Substitutions in a minibinder against glycine cleavage system H protein

The target is glycine cleavage system H protein from Bdellovibrionales.

Target sequence: MSKSLVPDELYYSAHHEWALVDENLVTVGLTGYGLHQLGEVLYLDFPEEGKNVNREGFFLSIESTKMTHDMVSPVRGTIIEVNQALLENPGILNDDPFNQGWIVKIEMDDEKDLASLMRASAYRTLIGVRAERPEPAALEPVAAPKSLGAFADDDEDEDDMDEDDE

Starting minibinder, 82 residues: SEREIRREMREIERAVFRKMRAQFFRKKEEIEERIARAKSERERRELVEEIEEAEKKFQHEAREVMKELRKIEKELLKELRQ

The predicted pose of the binder on its target:
């Protein structure tokens, strides 16, 4: 289900943002859950490219059928790209939030800001999504789950949420 | 300048959209009051369908208006570049 999808490789905020991190490049969007709360997006008021943002600093307004939503940045940095396709067709955000629905790309100043973000397990707990799915037959993980040693330095024992949810 | 045109168009888009949404919310509230006073389940279902239709109409009209405002912006920017 698209609103319950929480890809494992992303970082997440309490504001229902996702962040894909590649070195200092941070691609930011809204989760399916967050977009479900907003309703159909009809307009985005993008910032100028080159704008500096602080962590938790406002940078974008989204207008939907239900409300105005003010986005804040998950990291401190510089907005280096906005998704121009959303100017022409904001509905892409609702249709494909994790791929074509990326919103901005930020060159992050300090990777320590990532410590304030959640990984998928904690975010699933925040939105009340449980790993109580039926046995998935067709879409097995490509890689076998690694042992708990895949976290190398930590054991996580907060909850038993899975990578996906149905 | 191009920046000024873009900024002004965004302000117009925001104002127009918020007005349309406020009109939809007023209509929805009026229908919800009628639902609260409905005397049969059939009447309630018909009124719920009216809210759904009004929401779809609002979504469609909002998209069309934003599309037209975007078209006007493109024409203004094209004229500026002449």
């Amino acid at each position: 289900m698209s609103k319950s999808l929480v890809p494992d490789e992303l970082y997440y905020s309490a504001h229902h943002e996702w962040a894909l991190v590649d070195e200092n490049l941070v691609t930011v969007g809204l989760t399916g859950y967050g977009l479900h709360q907003l309703g159909e997006v009809l307009y985005l008021d993008f910032p100028e490219e080159g704008k500096n943002v602080n962590r938790e600093g406002f940078f974008l307004s989204i207008e939907s059928t239900k409300m105005t939503h003010d986005m804040v940045s998950p990291v401190r940095g510089t907005i280096i790209e906005v998704n121009q396709a959303l100017l022409e067709n904001p509905g892409i955000l609702n249709d494909d939030p994790f791929n074509q629905g990326w919103i901005v790309k930020i060159e992050m100043d300090d990777e320590k800001d990532l410590a304030s973000l959640m990984r998928a397990s904690a975010y699933r707990t925040l939105i009340g999504v449980r790993a109580e799915r039926p046995e998935p037959a067709a879409l097995e993980p490509v890689a076998a789950p690694k042992s708990l040693g895949a976290f190398a330095d930590d054991d996580e024992d907060e909850d038993d949420m899975d990578e996906d949810d149905e | 300048s191009e920046r000024e045109i873009r900024r002004e168009m965004r302000e117009i888009e925001r104002a127009v959209f918020r007005k349309m949404r406020a009109q939809f919310f007023r209509k929805k509230e009026e229908i919800e009051e009628r639902i609260a006073r409905a005397k049969s389940e059939r009447e309630r279902r018909e009124l719920v369908e009216e809210i759904e239709e009004a929401e779809k109409k609002f979504q469609h009209e909002a998209r069309e208006v934003m599309k037209e405002l975007r078209k006007i912006e493109k024409e203004l920017l094209k004229e500026l570049r002449q």

All structures here are computed rather than measured, so read every effect on binding as a prediction.

Mutant 1. With p.Arg3Ala in the binder, predicted binding is on par with that of the working design, which for now is the starting sequence. The substitution trims a long, positive side chain in the first helix to a methyl group. Neither version settles reliably against the target, so there are no contacts to compare, and we keep Arg3.

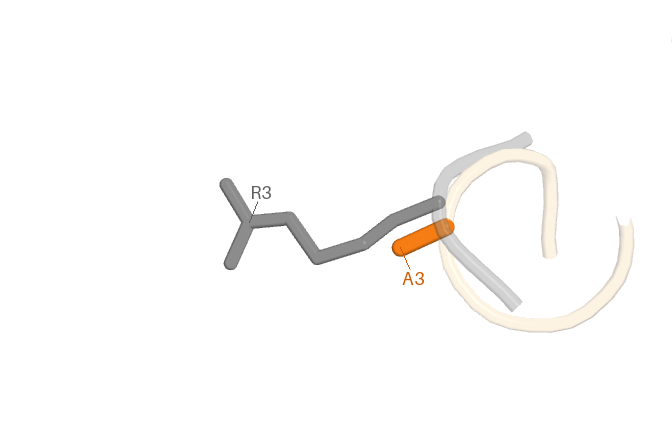
Close-up of p.Arg3Ala, with the old side chain gray and the new one orange; target residues, blue in these close-ups, are too distant to appear here. In every panel, a dashed line is a polar contact in that particular model; the discussion ignores those that don't recur across predictions.

Mutant 2. The predicted consequence of p.Glu55Asn is weakened binding. This position in the binder's second helix loses its negative charge and gains a shorter side chain. Asparagine favors helices less than glutamate does, which may matter, but neither model gives a dependable placement on the target. Glu55 stays.

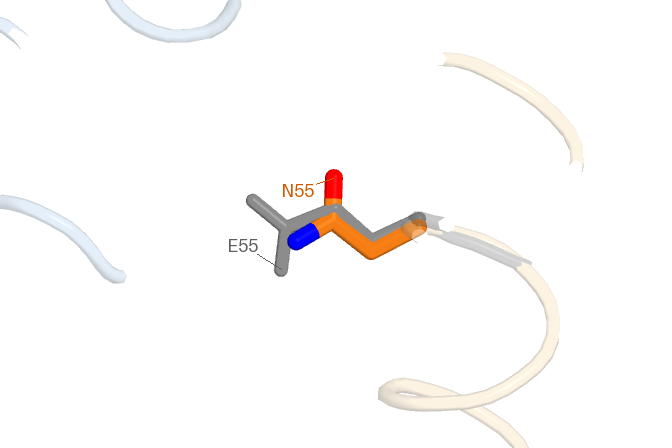
Close-up of p.Glu55Asn, with no target residue near enough to draw.

Mutant 3. With p.Ala38Ser applied, binding to the target is expected to be maintained. The substitution adds a hydroxyl group in the loop between the binder's helices, a modest change that loops often accommodate. The binding position remains uncertain, and the working design is unchanged.

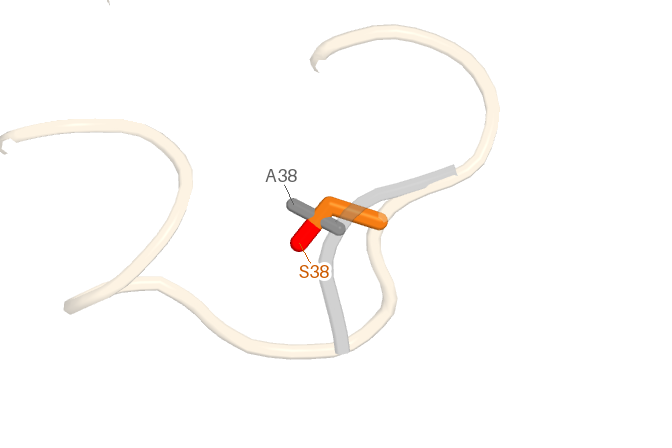
Close-up of p.Ala38Ser, with no target residue within drawing range.

Mutant 4. In the model, p.Phe17Asn renders the binder less sticky toward the target. A large, nonpolar ring in the first helix gives way to a small, polar amide. No contacts can be trusted on either side of the change, though we might infer a cost from losing nonpolar surface or helix stability. We do not adopt it.

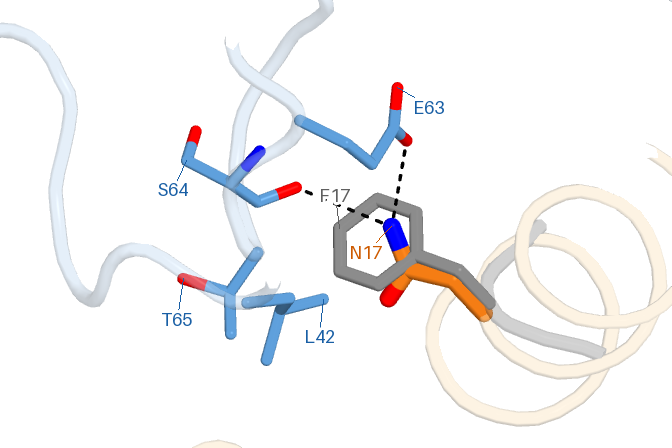
Close-up of p.Phe17Asn with target residues Leu42, Glu63, Ser64 and Thr65.

Mutant 5. Consider p.Arg10Trp with p.Arg18Glu, a pair predicted to impair binding. Two positive charges leave the binder's first helix, replaced by a bulky ring and a negative charge. That may be a poor match for a target rich in acidic residues, but no reliable complex supports the idea, and we cannot separate the substitutions. Both arginines remain.

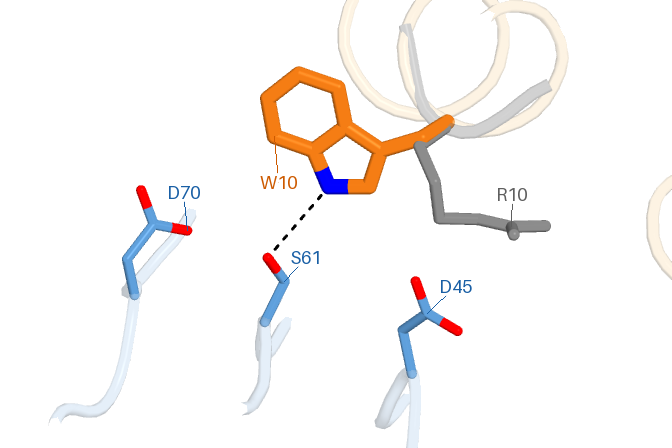
Close-up of p.Arg10Trp with target residues Asp45, Ser61 and Asp70.

Mutant 6. Combining p.Arg10Gly and p.Glu55Tyr likely gives a poorer binder than the working design. Glycine removes a side chain from the first helix and tends to loosen helical structure, while tyrosine puts a ring in place of an acid on the second. With the docking unresolved, either could be responsible, and neither goes forward.

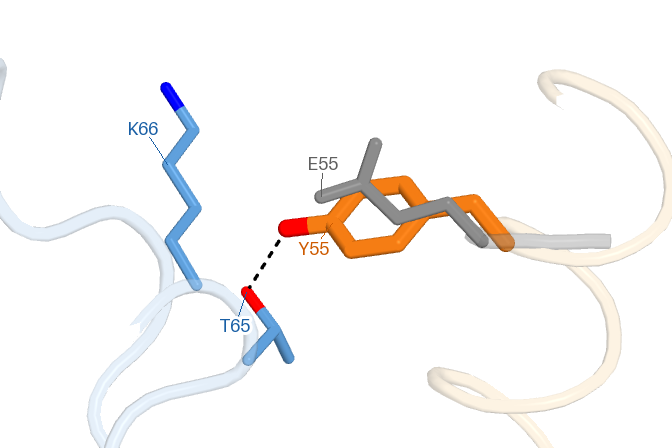
Close-up of p.Glu55Tyr with target residues Thr65 and Lys66.

Mutant 7. The computed consequence of p.Arg63Met with p.Arg70Lys is preserved binding. Both lie in the binder's second helix. The arginines have no dependable contacts in the working design, whereas this mutant takes up a defined position: its Lys70 forms a salt bridge with target Asp45, and its Met63 makes no consistent contact. Notice that a plausible charge pair can appear without any overall gain. The working design stays as it is.

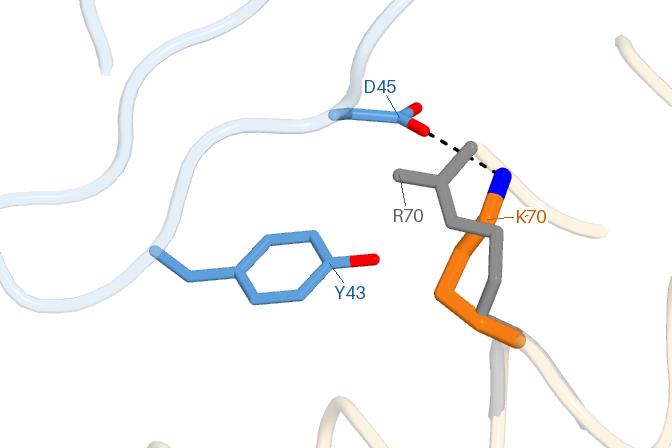
Close-up of p.Arg70Lys with target residues Tyr43 and Asp45.

Mutant 8. With p.Arg7Lys and p.Phe17Tyr applied, predicted binding is reduced. Both substitutions in the first helix look conservative, since one keeps a positive charge and the other keeps a ring while adding a hydroxyl. The models leave the interface undefined and do not explain the loss, so we drop the pair without blaming either member.

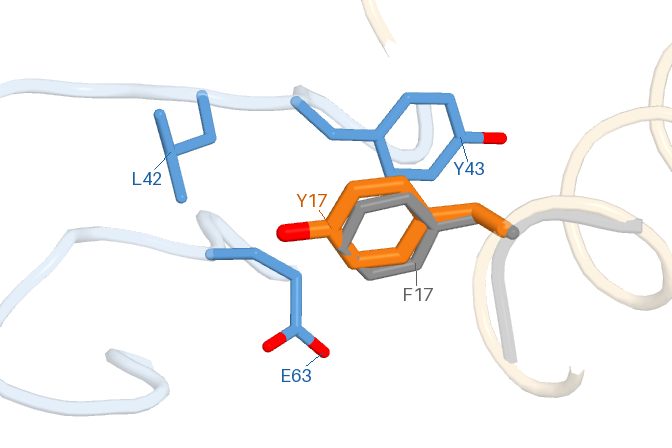
Close-up of p.Phe17Tyr with target residues Leu42, Tyr43 and Glu63.

Mutant 9. On its own, p.Arg14Tyr is expected to make the binder less sticky toward the target. A flexible, positive side chain in the first helix becomes a stiffer, neutral one. The charge may be useful against this acidic protein, although neither model docks firmly enough to identify a partner for it. We retain Arg14.

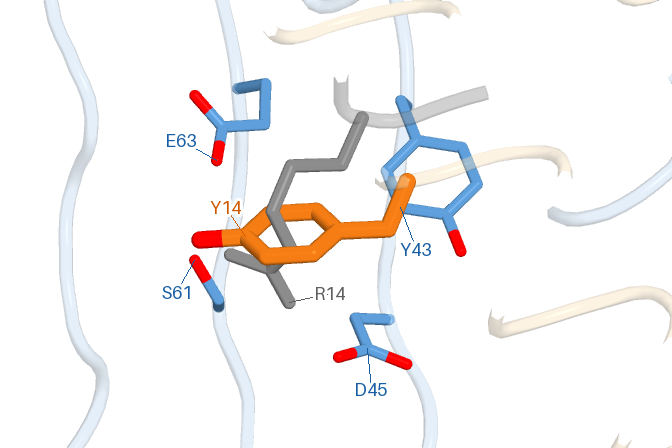
Close-up of p.Arg14Tyr with target residues Tyr43, Asp45, Ser61 and Glu63.

Mutant 10. Take p.Arg63Lys with p.Arg70Met, which together impair modelled binding. These are the second-helix positions of mutant 7, with lysine and methionine exchanged, and this time no defined complex emerges. The two mutants have identical composition, so placement evidently matters, though we cannot say which position decides. Neither substitution is kept.

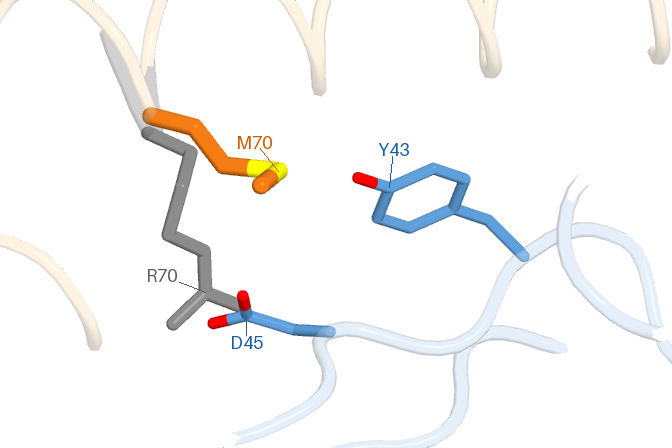
Close-up of p.Arg70Met with target residues Tyr43 and Asp45.

Mutant 11. With p.Phe17His and p.Phe25Tyr, we likely have a poorer binder than the working design. Both positions in the first helix remain aromatic but become more polar. Polar groups are costly to bury without hydrogen-bond partners, which is one possible explanation, but there are no reliable contacts to check it against. Both phenylalanines stay.

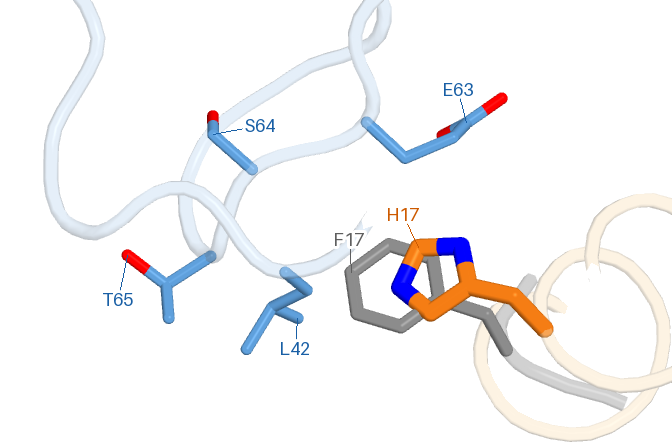
Close-up of p.Phe17His with target residues Leu42, Glu63, Ser64 and Thr65.

Mutant 12. The expected consequence of p.Arg10Leu with p.Gln59Asn is weakened binding. The first helix loses a charge, and an amide on the second is shortened. Placement on the target is still uncertain. Every mutant so far that removes binder Arg10 does worse, which hints at its value, but each also carries another substitution. We set this pair aside.

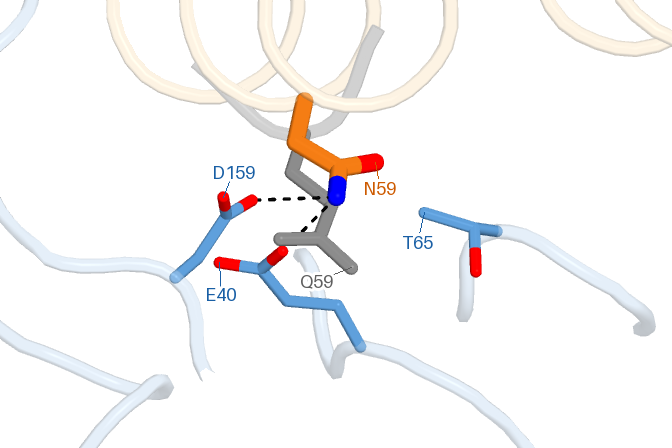
Close-up of p.Gln59Asn with target residues Glu40, Thr65 and Asp159.

Mutant 13. With p.Arg21Tyr applied, computed binding is reduced. Tyrosine offers this first-helix position a ring and a hydroxyl, but lacks arginine's charge and its capacity to donate several hydrogen bonds. Without a credible interface, we can only suspect that those properties matter. Arg21 is retained.

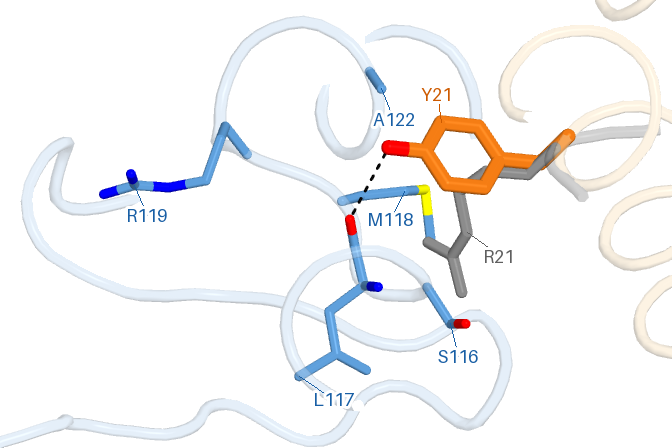
Close-up of p.Arg21Tyr with target residues Ser116, Leu117, Met118, Arg119 and Ala122.

Mutant 14. Together, p.Arg14Ser and p.Arg21Asn render the modelled binder less sticky toward the target. Two long, positive side chains on the same face of the first helix become short and neutral. No firm contacts explain the result, but it agrees with mutants 9 and 13, where replacing either arginine alone is unfavorable. The working design keeps both.

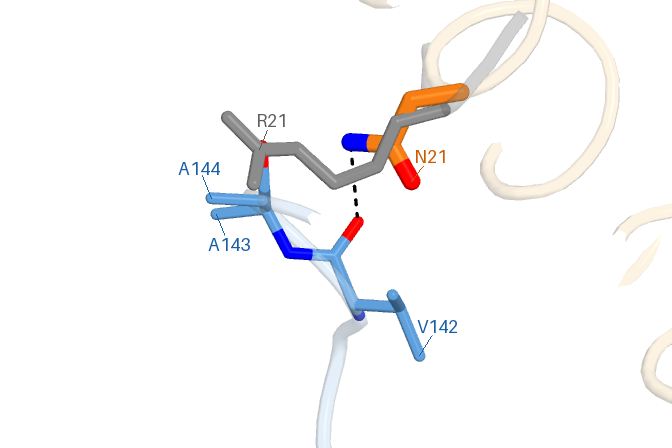
Close-up of p.Arg21Asn with target residues Val142, Ala143 and Ala144.

Mutant 15. Now consider p.Phe17Val, which greatly improves predicted binding. With phenylalanine, the binder has no settled position; with valine, it docks convincingly, and Val17 in its first helix rests against Glu63 on a target strand. Glutamate carries nonpolar carbons beneath its charged tip, so such packing is chemically reasonable. We infer that this site suits a side chain that is both compact and nonpolar, perhaps because it lets the helix lie closer. That fits the other residues tried: asparagine is small but polar, and the tyrosine and histidine of the paired mutants are both bulkier and more polar than valine. This mutant becomes the working design.

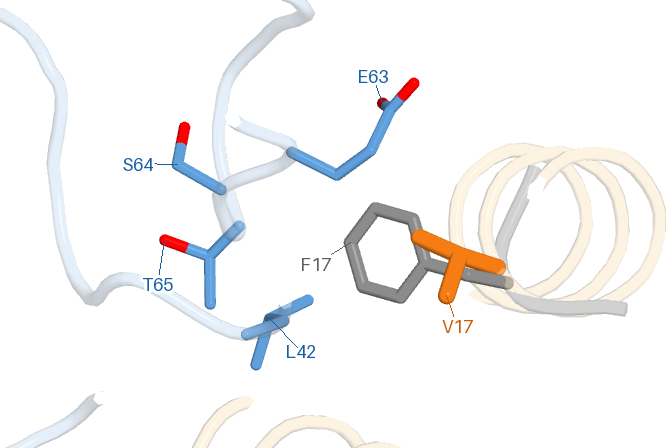
Close-up of p.Phe17Val with target residues Leu42, Glu63, Ser64 and Thr65.

Mutant 16. Adding p.Arg21Gln likely gives a far poorer binder than the working design. Before the substitution, binder Arg21 forms a salt bridge with target Glu63. It also hydrogen-bonds to target Thr68 and to the backbone of Ser64 and Met67, while lying against Thr65 and Met67 in a target loop. With glutamine, the complex loses its defined arrangement altogether. Arginine's reach, charge and multiple hydrogen-bond donors appear to anchor the binder here, a combination that tyrosine and asparagine also lack. We keep Val17 and Arg21.

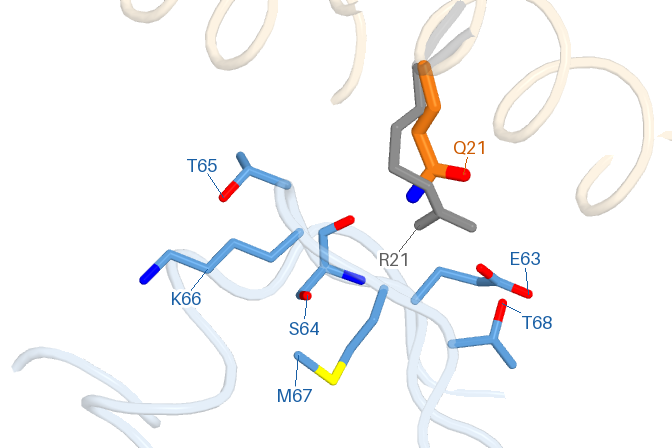
Close-up of p.Arg21Gln, overlaid on the earlier complex, with target residues Glu63, Ser64, Thr65, Lys66, Met67 and Thr68.

Mutant 17. The predicted consequence of p.Glu13Tyr with p.Arg70Phe is greatly strengthened binding. In the binder's first helix, Glu13 touches target Tyr43 and hydrogen-bonds to it; Tyr13 keeps only the packing. In the second helix, Arg70 lies against target Leu87 and hydrogen-bonds to its backbone; Phe70 gives up that bond and rests on both Leu87 and Glu88 in a target helix. The binder also shifts. Its Arg63 gains packing against target Glu40 but loses a hydrogen bond to the Val41 backbone, while binder Phe58 parts from target Leu42 and binder Gln59 from target Glu40. Broad rings plausibly cover these surfaces better than charged side chains do, but we cannot divide the credit between the two substitutions and the shift. Both are carried forward.

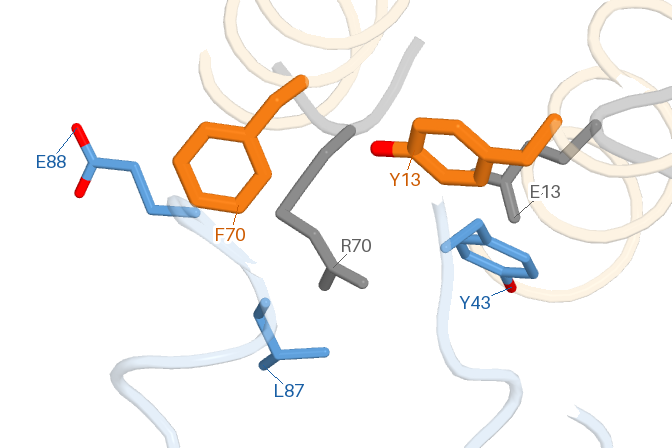
Close-up of p.Arg70Phe and p.Glu13Tyr with target residues Tyr43, Leu87 and Glu88.

The best design overall is mutant 17, which carries p.Glu13Tyr, p.Phe17Val and p.Arg70Phe. It has a well-defined modelled interface and is predicted to bind far better than the starting sequence.

Final minibinder: SEREIRREMREIYRAVVRKMRAQFFRKKEEIEERIARAKSERERRELVEEIEEAEKKFQHEAREVMKELFKIEKELLKELRQ

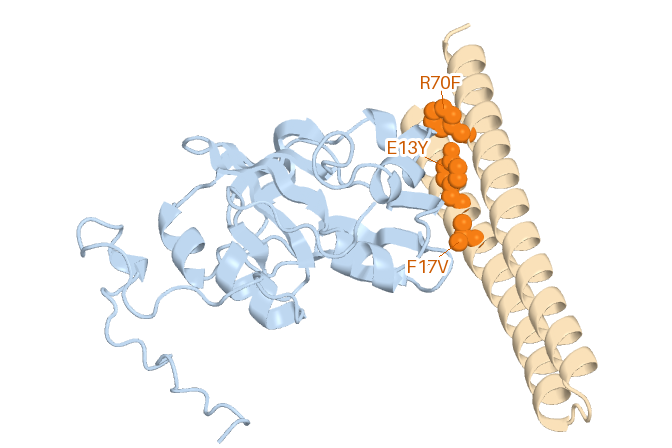
The whole final complex, with the target pale blue, the binder pale orange and the side chains that differ from the start as orange spheres.

What does this target want from a binder? The predictions favor positive charges that reach its acidic residues. The best-supported anchor is binder Arg21, which pairs with target Glu63 and engages the stretch from Ser64 to Thr68. Binder Arg10 and Arg14 form salt bridges with target Asp45, binder Arg18 with target Glu63, and binder Arg63 with target Glu40. Of these supporting arginines, only Arg14 is tested alone.

The predictions also favor nonpolar packing of the appropriate size. Binder position 17 suits a compact valine against target Leu42 and Glu63. Aromatic residues at binder positions 13 and 70, supported only as a pair, meet target Tyr43 and the Leu87–Glu88 patch respectively. Binder Arg14 and Met66 also lie against target Tyr43, while binder Ala62, Phe58 and Phe25 touch target Leu42, Thr65 and Lys66, in that order.

On this computed evidence, avoid bulky or polar residues at binder position 17, and avoid stripping arginines from the contacting face of the first helix, above all Arg21.